Researcher: The target is an HTH merR-type domain-containing protein from Streptomyces.

Its sequence is: MEHMRMDDASRPTWNIGAVARQTGLPDKVVRHWSDVGVVASVGRTSGGYRRYDTAGVARLQLARTLRDLGMGLGESRAALDRKEGLAEVAAAHVEALEAQVRRLRTHQAVLRTVTRRTTQESLALLTHTTHMHPDERRKLVHDFLTESIGDIDVPHFRGGLLAARGAGPRSWPPCRP

The starting minibinder, 74 residues long, is: GKERRRAIARFLDNPIDGAEEGQDLSDEERGKFSESQLEKIDKAFLLVNTNLWVSVKEFDKASAKEEAEEAAAQ

Predicted complex (target, then binder):
């Protein structure tokens, strides 16, 4: 409780140094986050030093937590300012992380396929497929699945094709030129 | 037959819904196929996974463009 003060309403306040120690943030980070609006001071001492209350400390701790979970500083500030509160912001960040996980999984899937059979043909096919127009790409994949492996019983294609999700498909941009 | 071809077409129209973990076979599953079949299967997984990857990239690019346009309009 060093540097703690009680205001007229018997509520504790702290200077930047004390807040930095409580939150595990460097003094300069606390100052910067105050300057950019992540947290607001509740007043100043007669010497001009910023004071923070319990709510300010809690907000800094939460902001640090959001940053540690990978949220940008501006996103963290906007999240803490949202009318609906933290739970809605956390859900939005979960959705963003899920999208990132899907992207990383698609990267892994392509690379695993390449490692299974690295040939000049497979690398050329990868390059060609990635530069095709969406409609042409989809047709190429469809024709290959139908004509070349249509009779081979591959569980992953069947599982994916048979395990349609209960919710409707998410919106997909048109694949037309 | 016809039912399988329709399922393949629906899967390709909605790649994110059908490929949450990507497509690959375990070593045990690969043991069920001949080398000739595995050659075709490996090409199929490459094509399917590449289509998913590029479709996700295209979706993300379109979403980022819409967000930038909304921000510029405010």
């Amino acid at each position: 409780m060093e540097h703690m003060r009680m205001d007229d309403a018997s509520r504790p306040t702290w200077n930047i140094g004390a807040v930095a120690r409580q939150t595990g943030l460097p003094d300069k980070v606390v100052r910067h986050w105050s300057d950019v609006g992540v947290v607001a001071s509740v007043g100043r001492t007669s010497g001009g030093y910023r004071r923070y209350d319990t709510a300010g400390v809690a907000r800094l701790q939460l902001a640090r937590t959001l940053r540690d979970l990978g949220m940008g500083l501006g996103e963290s500030r906007a999240a803490l300012d949202r009318k609906e509160g933290l739970a809605e912001v956390a859900a939005a960040h979960v959705e963003a992380l899920e999208a990132q996980v899907r992207r990383l999984r698609t990267h892994q899937a392509v690379l695993r396929t390449v490692t299974r059979r690295t040939t000049q043909e497979s690398l050329a096919l990868l390059t060609h497929t990635t530069h095709m127009h969406p409609d042409e790409r989809r047709k190429l994949v469809h024709d290959f699945l139908t004509e070349s492996i249509g009779d081979i019983d591959v569980p992953h294609f069947r599982g994916g094709l048979l395990a349609a999700r209960g919710a409707g498909p998410r919106s997909w941009p048109p694949c037309r030129p | 037959g016809k039912e399988r071809r329709r399922a393949i077409a629906r899967f390709l129209d909605n790649p994110i819904d059908g490929a949450e973990e990507g497509q690959d076979l375990s070593d045990e599953e690969r043991g069920k196929f001949s080398e000739s079949q595995l050659e075709k299967i490996d090409k199929a997984f490459l094509l399917v996974n590449t289509n998913l990857w590029v479709s996700v990239k295209e979706f993300d690019k379109a979403s980022a463009k819409e967000e930038a346009e909304e921000a510029a309009a405010q």

What is the site like?

Modeller: It is mostly helical, with hydrophobic target residues such as L125, L126 and F144 alongside arginines such as R116, R117 and R137. The binder meets it with two helices joined by a loop. All structures and binding changes here come from computation, not measurement.

Researcher: With the starting design as the reference, what does the binder candidate D13G/I16V/K40M do?

Modeller: It is predicted to bind far worse. In the reference, D13 and I16 on helix 1 respectively form a salt bridge with target R138 and touch W172, while K40 on helix 2 rests against target I152. The candidate has no reliable pose, so the responsible substitution is unclear.

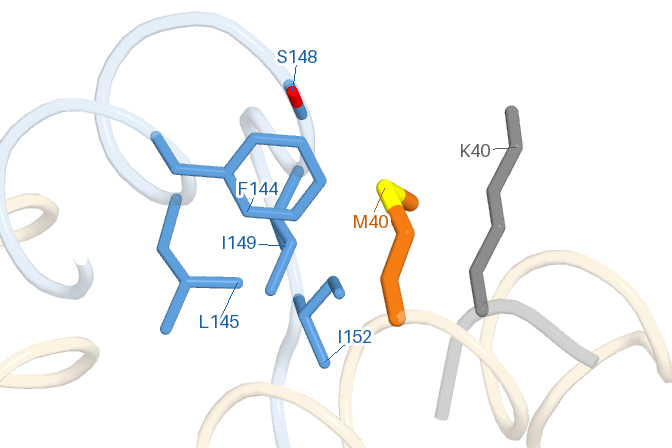
K40M is shown near target F144, I149 and I152, with the old side chain gray, the new one orange and target residues blue. Dashes in these pictures mark polar contacts in a single prediction; a bond that most other predictions lack is treated as absent in the text.

Researcher: What about D42E/L47W/V54H, all on helix 2?

Modeller: The modelled interface deteriorates sharply. Binder D42 normally pairs with target R117, binder V54 meets T130 and R137, and binder L47 nestles among L125, V141 and F144. Tryptophan may be too bulky there, though no dependable pose emerges to confirm it.

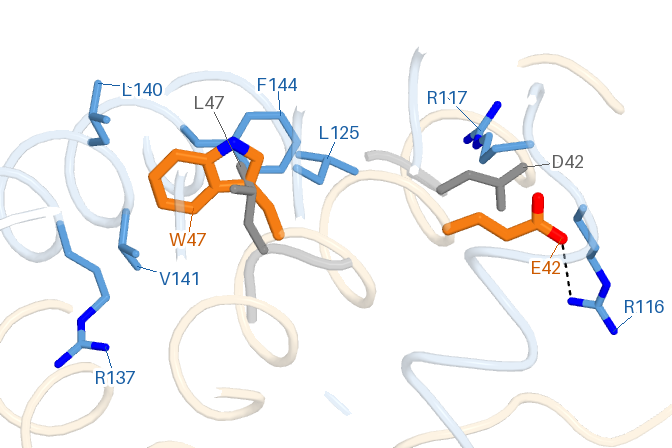
L47W and D42E are shown with target R117, L125, V141 and F144.

Researcher: And L12N/E39Y?

Modeller: This candidate is predicted to bind more weakly. Binder L12 lies against target R138, V141 and H142, whereas the polar asparagine finds no lasting partner. The binder sits differently, with position 39 moving from target R117 to T106, so the cause may not be local.

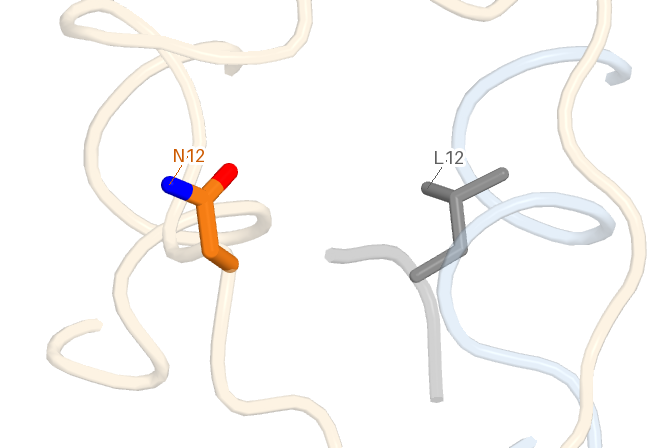
L12N is shown with the old binder laid onto the new pose.

Researcher: How does S26A/N51H fare?

Modeller: The modelled interface improves, and this becomes the reference. Histidine keeps the asparagine's hydrogen bond and packing with target R137, and binder position 26 still only grazes R116. Binder F33 gains target V154, while binder L25 and E29 lose H156. These contacts don't clearly explain the gain.

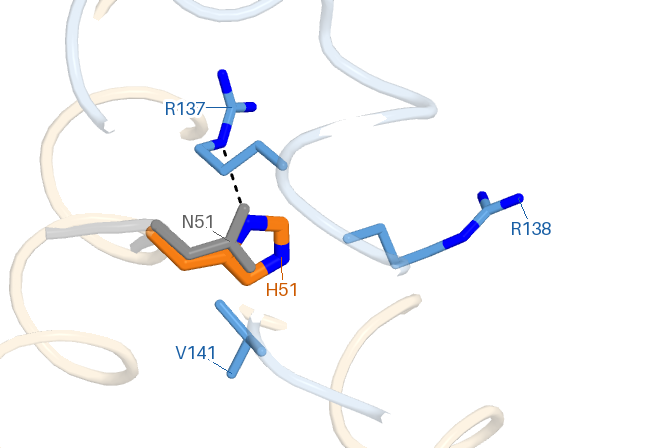
N51H is shown beside target R137, R138 and V141.

Researcher: What happens with I16V/L46M/L47Q?

Modeller: Together they are predicted to be very harmful. Binder I16 has no stable contact in this reference, but its L46 and L47 cover a largely hydrophobic target patch including L125, L126, V141 and F144. Burying a polar glutamine there is plausibly costly, although the candidate cannot be placed with confidence.

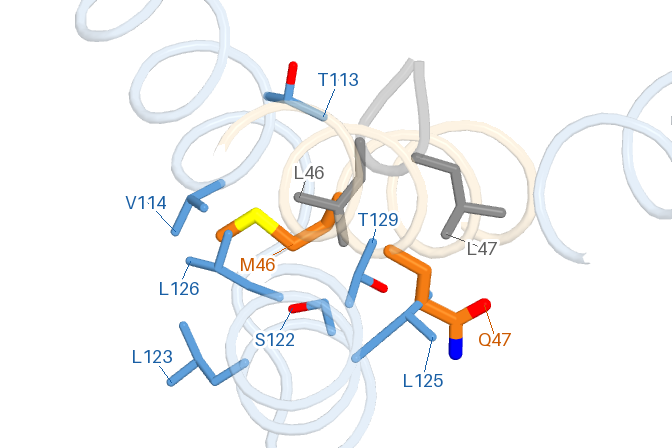
L46M and L47Q are shown near target T113, L125 and L126, with the candidate laid onto the earlier pose.

Researcher: And D27Q/V48G?

Modeller: The pair is predicted to bind much more weakly, with no trustworthy pose. Glutamine lacks the charge that binder D27 offers target R116. Glycine removes the side chain that binder V48 sets against target L145, and may also loosen helix 2.

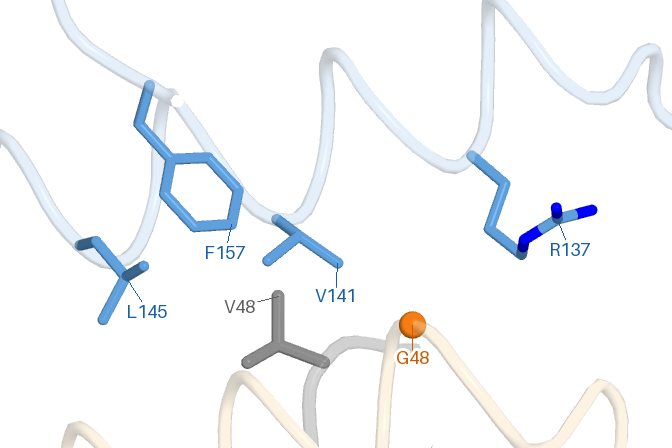
V48G is shown with target V141, L145 and F157.

Researcher: What comes of A19L/Q37F/H51M?

Modeller: The modelled interface deteriorates greatly. In the reference, binder A19 skims the target, Q37 touches target I152, and H51 hydrogen-bonds to target R137. Methionine is poorly suited to that bond, which both asparagine and histidine make. That might matter, but the new pose is unresolved.

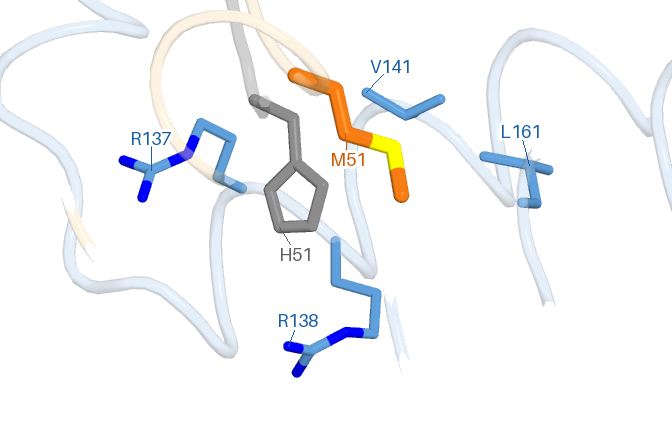
H51M is shown among target R137, R138, V141 and L161.

Researcher: How about L25I/L47F/W53F?

Modeller: It is predicted to bind far worse. The pose shifts, and binder position 25 trades a backbone hydrogen bond with target R116 for contact with V154. Binder F47 keeps the leucine's neighbours. Binder F53 still touches target H107 but, lacking tryptophan's ring NH, loses the hydrogen bond, along with packing against V110 and T130. Those losses may contribute.

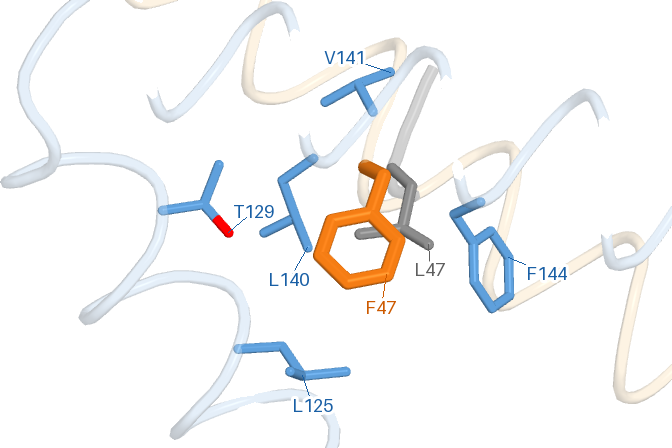
L47F is shown with target L125, L140, V141 and F144.

Researcher: What does Q23Y/N49F do?

Modeller: The combination is predicted to be strongly harmful. Binder F49 remains against target A109 and V110, but loses the asparagine's hydrogen bonds to T113 and the A109 backbone, suggesting that this spot suits a small polar group. Binder Y23 finds no regular partner, and its R5 and I8 lose contacts as the pose shifts.

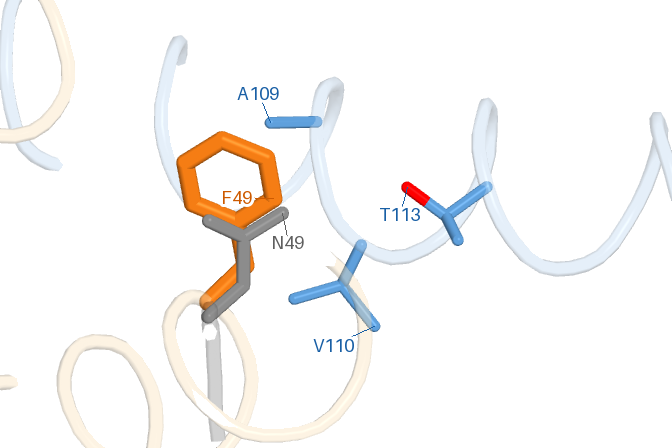
N49F is shown beside target A109, V110 and T113.

Researcher: And G18S/Q23R?

Modeller: This candidate is predicted to bind more tightly, so both substitutions join the reference. Binder S18 makes no consistent contact, and R23, like the glutamine, only brushes target A109, T113 and H156. Binder I16 gains packing against target R102, so the benefit may be indirect.

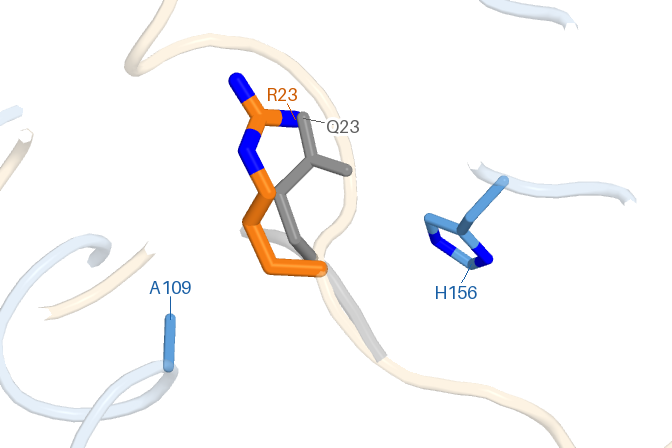
Q23R is shown near target A109 and H156.

Researcher: What follows from A19N/E20W/W53T?

Modeller: The modelled interface deteriorates. In a shifted pose, binder position 19 loses target R102, while W20 reaches target F157. Binder W53 spans target T106, H107, V110 and T130, but threonine retains only H107. As with phenylalanine, reduced coverage is a possible cause.

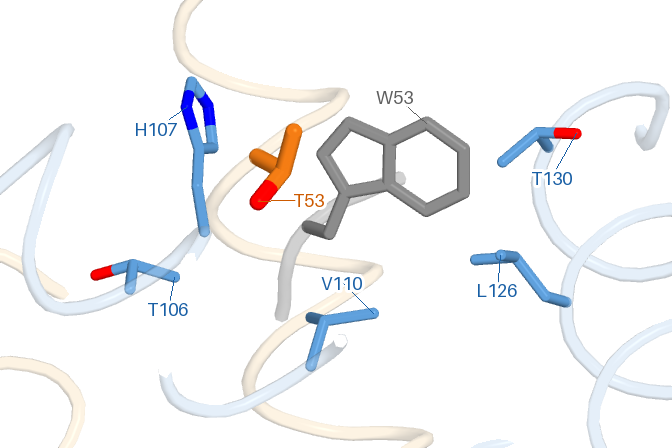
W53T is shown with target T106, H107, V110 and T130.

Researcher: How does F11Q/E21H/E39P compare?

Modeller: It is predicted to be harmless, binding about equally well, and the reference stays. Binder position 11 gives up target L161 and just grazes S171, binder H21 brushes H156, and binder P39 still touches R117. Removing the glutamate near target E121 may relieve repulsion and offset losses, as may new salt bridges from binder R6 and D13 in the shifted pose.

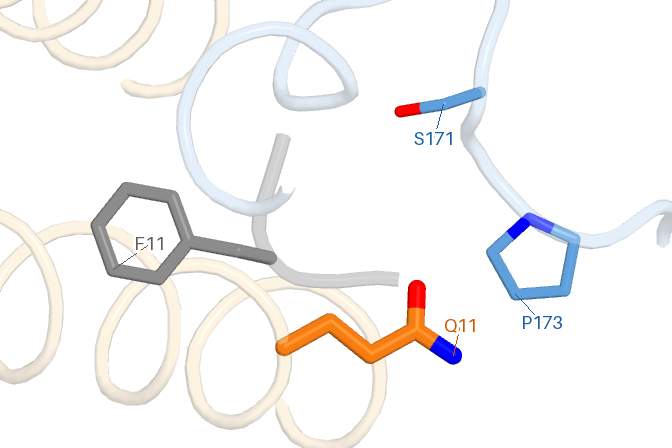
F11Q is shown near target S171 and P173, with the old binder laid onto the new pose.

Researcher: What about D27A/E29L/L38K?

Modeller: That candidate is predicted to bind much worse, and its placement is uncertain. Binder E29 and L38 have little contact in the reference, but alanine removes the D27 salt bridge to target R116. Each substitution also makes the binder more positive, which may suit this arginine-rich surface poorly.

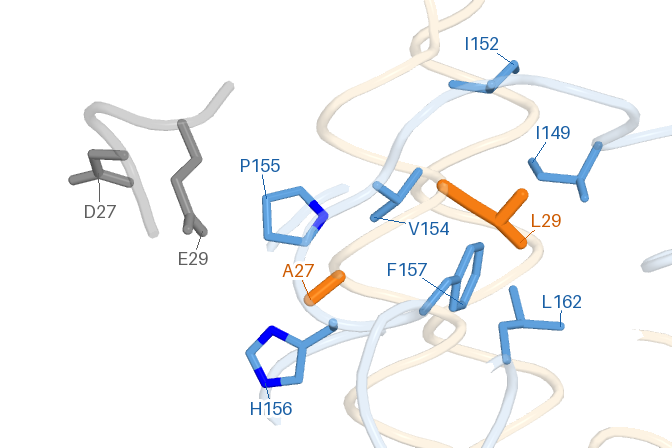
E29L and D27A are shown with target V154, H156 and F157, with the candidate laid onto the earlier pose.

Researcher: And P15L/D17R/G22A?

Modeller: These are predicted to be helpful, and all enter the reference. None of these helix 1 positions had a persistent contact. Now binder L15 lies against target A163, G166 and A167, binder A22 meets F157 and G160, and binder R17 skims R105. The pose shifts, taking helix 1 from target H142 and T146 towards W172 and P173. Added nonpolar contact may help, and replacing proline and glycine could steady the helix, but no substitution can be credited alone.

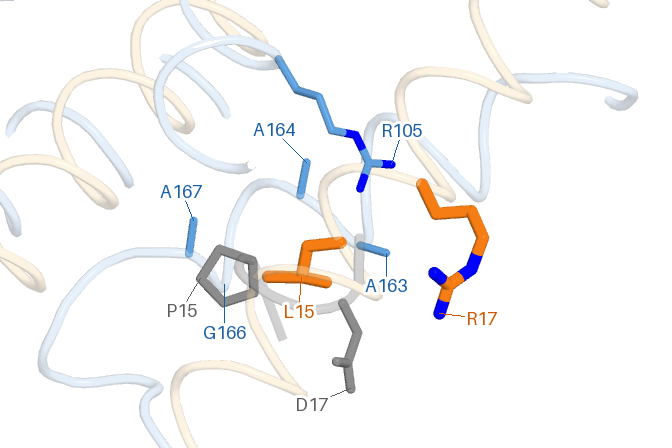
P15L and D17R are shown near target R105, A163, G166 and A167, with the old binder laid onto the new pose.

Researcher: What is the effect of E20L/L46A?

Modeller: The modelled interface deteriorates severely, leaving no credible pose. Leucine cannot keep the salt bridge between binder E20 and target R105. Alanine is probably too short to fill the space binder L46 occupies among target T113, S122, L125 and L126. Either loss could matter.

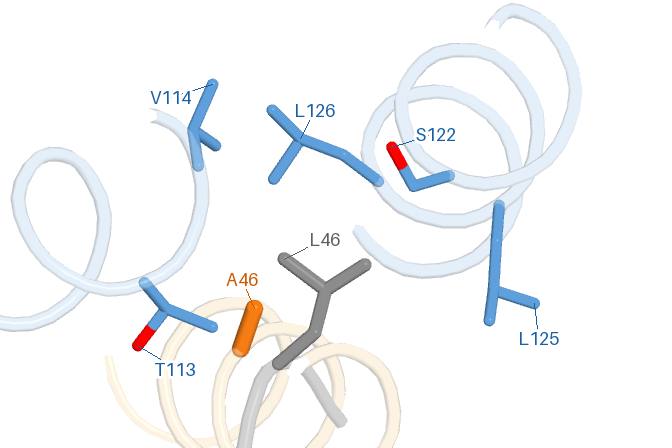
L46A is shown among target T113, S122, L125 and L126, with the candidate laid onto the earlier pose.

Researcher: How about E3K/D60G?

Modeller: It is predicted to bind far more weakly. Binder E3 only grazes target R176, and lysine finds no firm contact. Binder D60 packs and forms a salt bridge with target R103, and glycine does neither. That seems the likelier cause, though binder I8 and A44 also lose contacts.

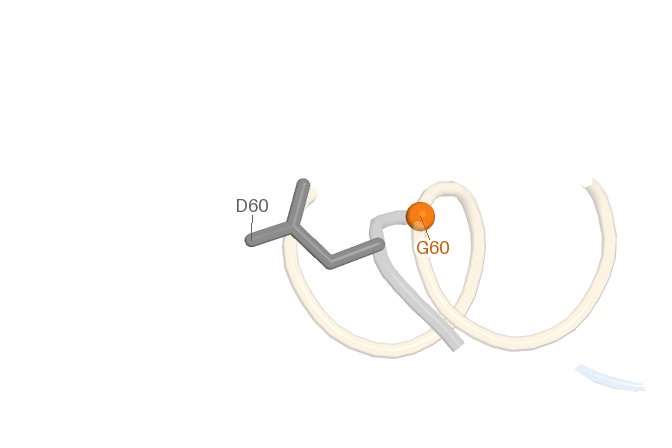
D60G is shown with the old binder laid onto the new pose.

Researcher: Which design is best overall?

Modeller: The one carrying P15L/D17R/G18S/G22A/Q23R/S26A/N51H. It is predicted to bind far better than the start, with a confidently modelled interface.

Its sequence is: GKERRRAIARFLDNLIRSAEEARDLADEERGKFSESQLEKIDKAFLLVNTHLWVSVKEFDKASAKEEAEEAAAQ

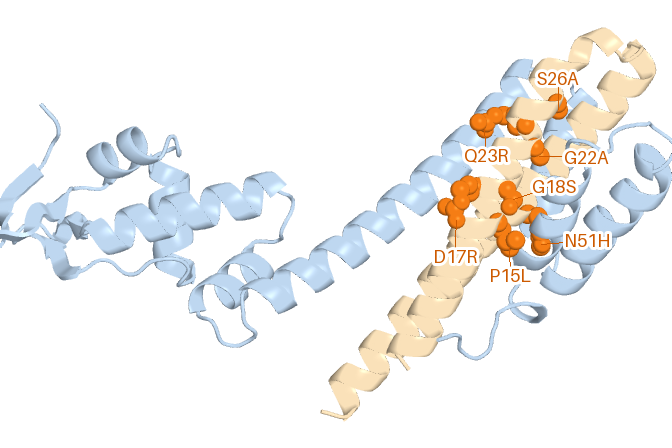
The whole final complex is shown with the target pale blue, the binder pale orange and side chains that differ from the start as orange spheres.

Researcher: What does this target want from a binder?

Modeller: Since the substitutions come in groups, each position's role is an inference. On binder helix 2, the predictions favor leucines at 46 and 47 for the patch around target L125, and tryptophan at 53 to span H107, V110 and T130. Between them, they favor hydrogen bonding, with binder N49 facing target T113 and binder H51 facing R137.

On helix 1, they favor nonpolar, helix-friendly residues, with leucine at 15 against target A163 and A167 and alanine at 22 against F157. They also favor keeping acids opposite the target's arginines: binder E20, D27, D42 and D60 pair with R105, R116, R117 and R103, respectively.

The predictions argue against removing those charges, reshaping the helix 2 leucines, shrinking W53, putting glycine at 48, or replacing the hydrogen-bonding side chains at 49 and 51 with hydrophobic ones.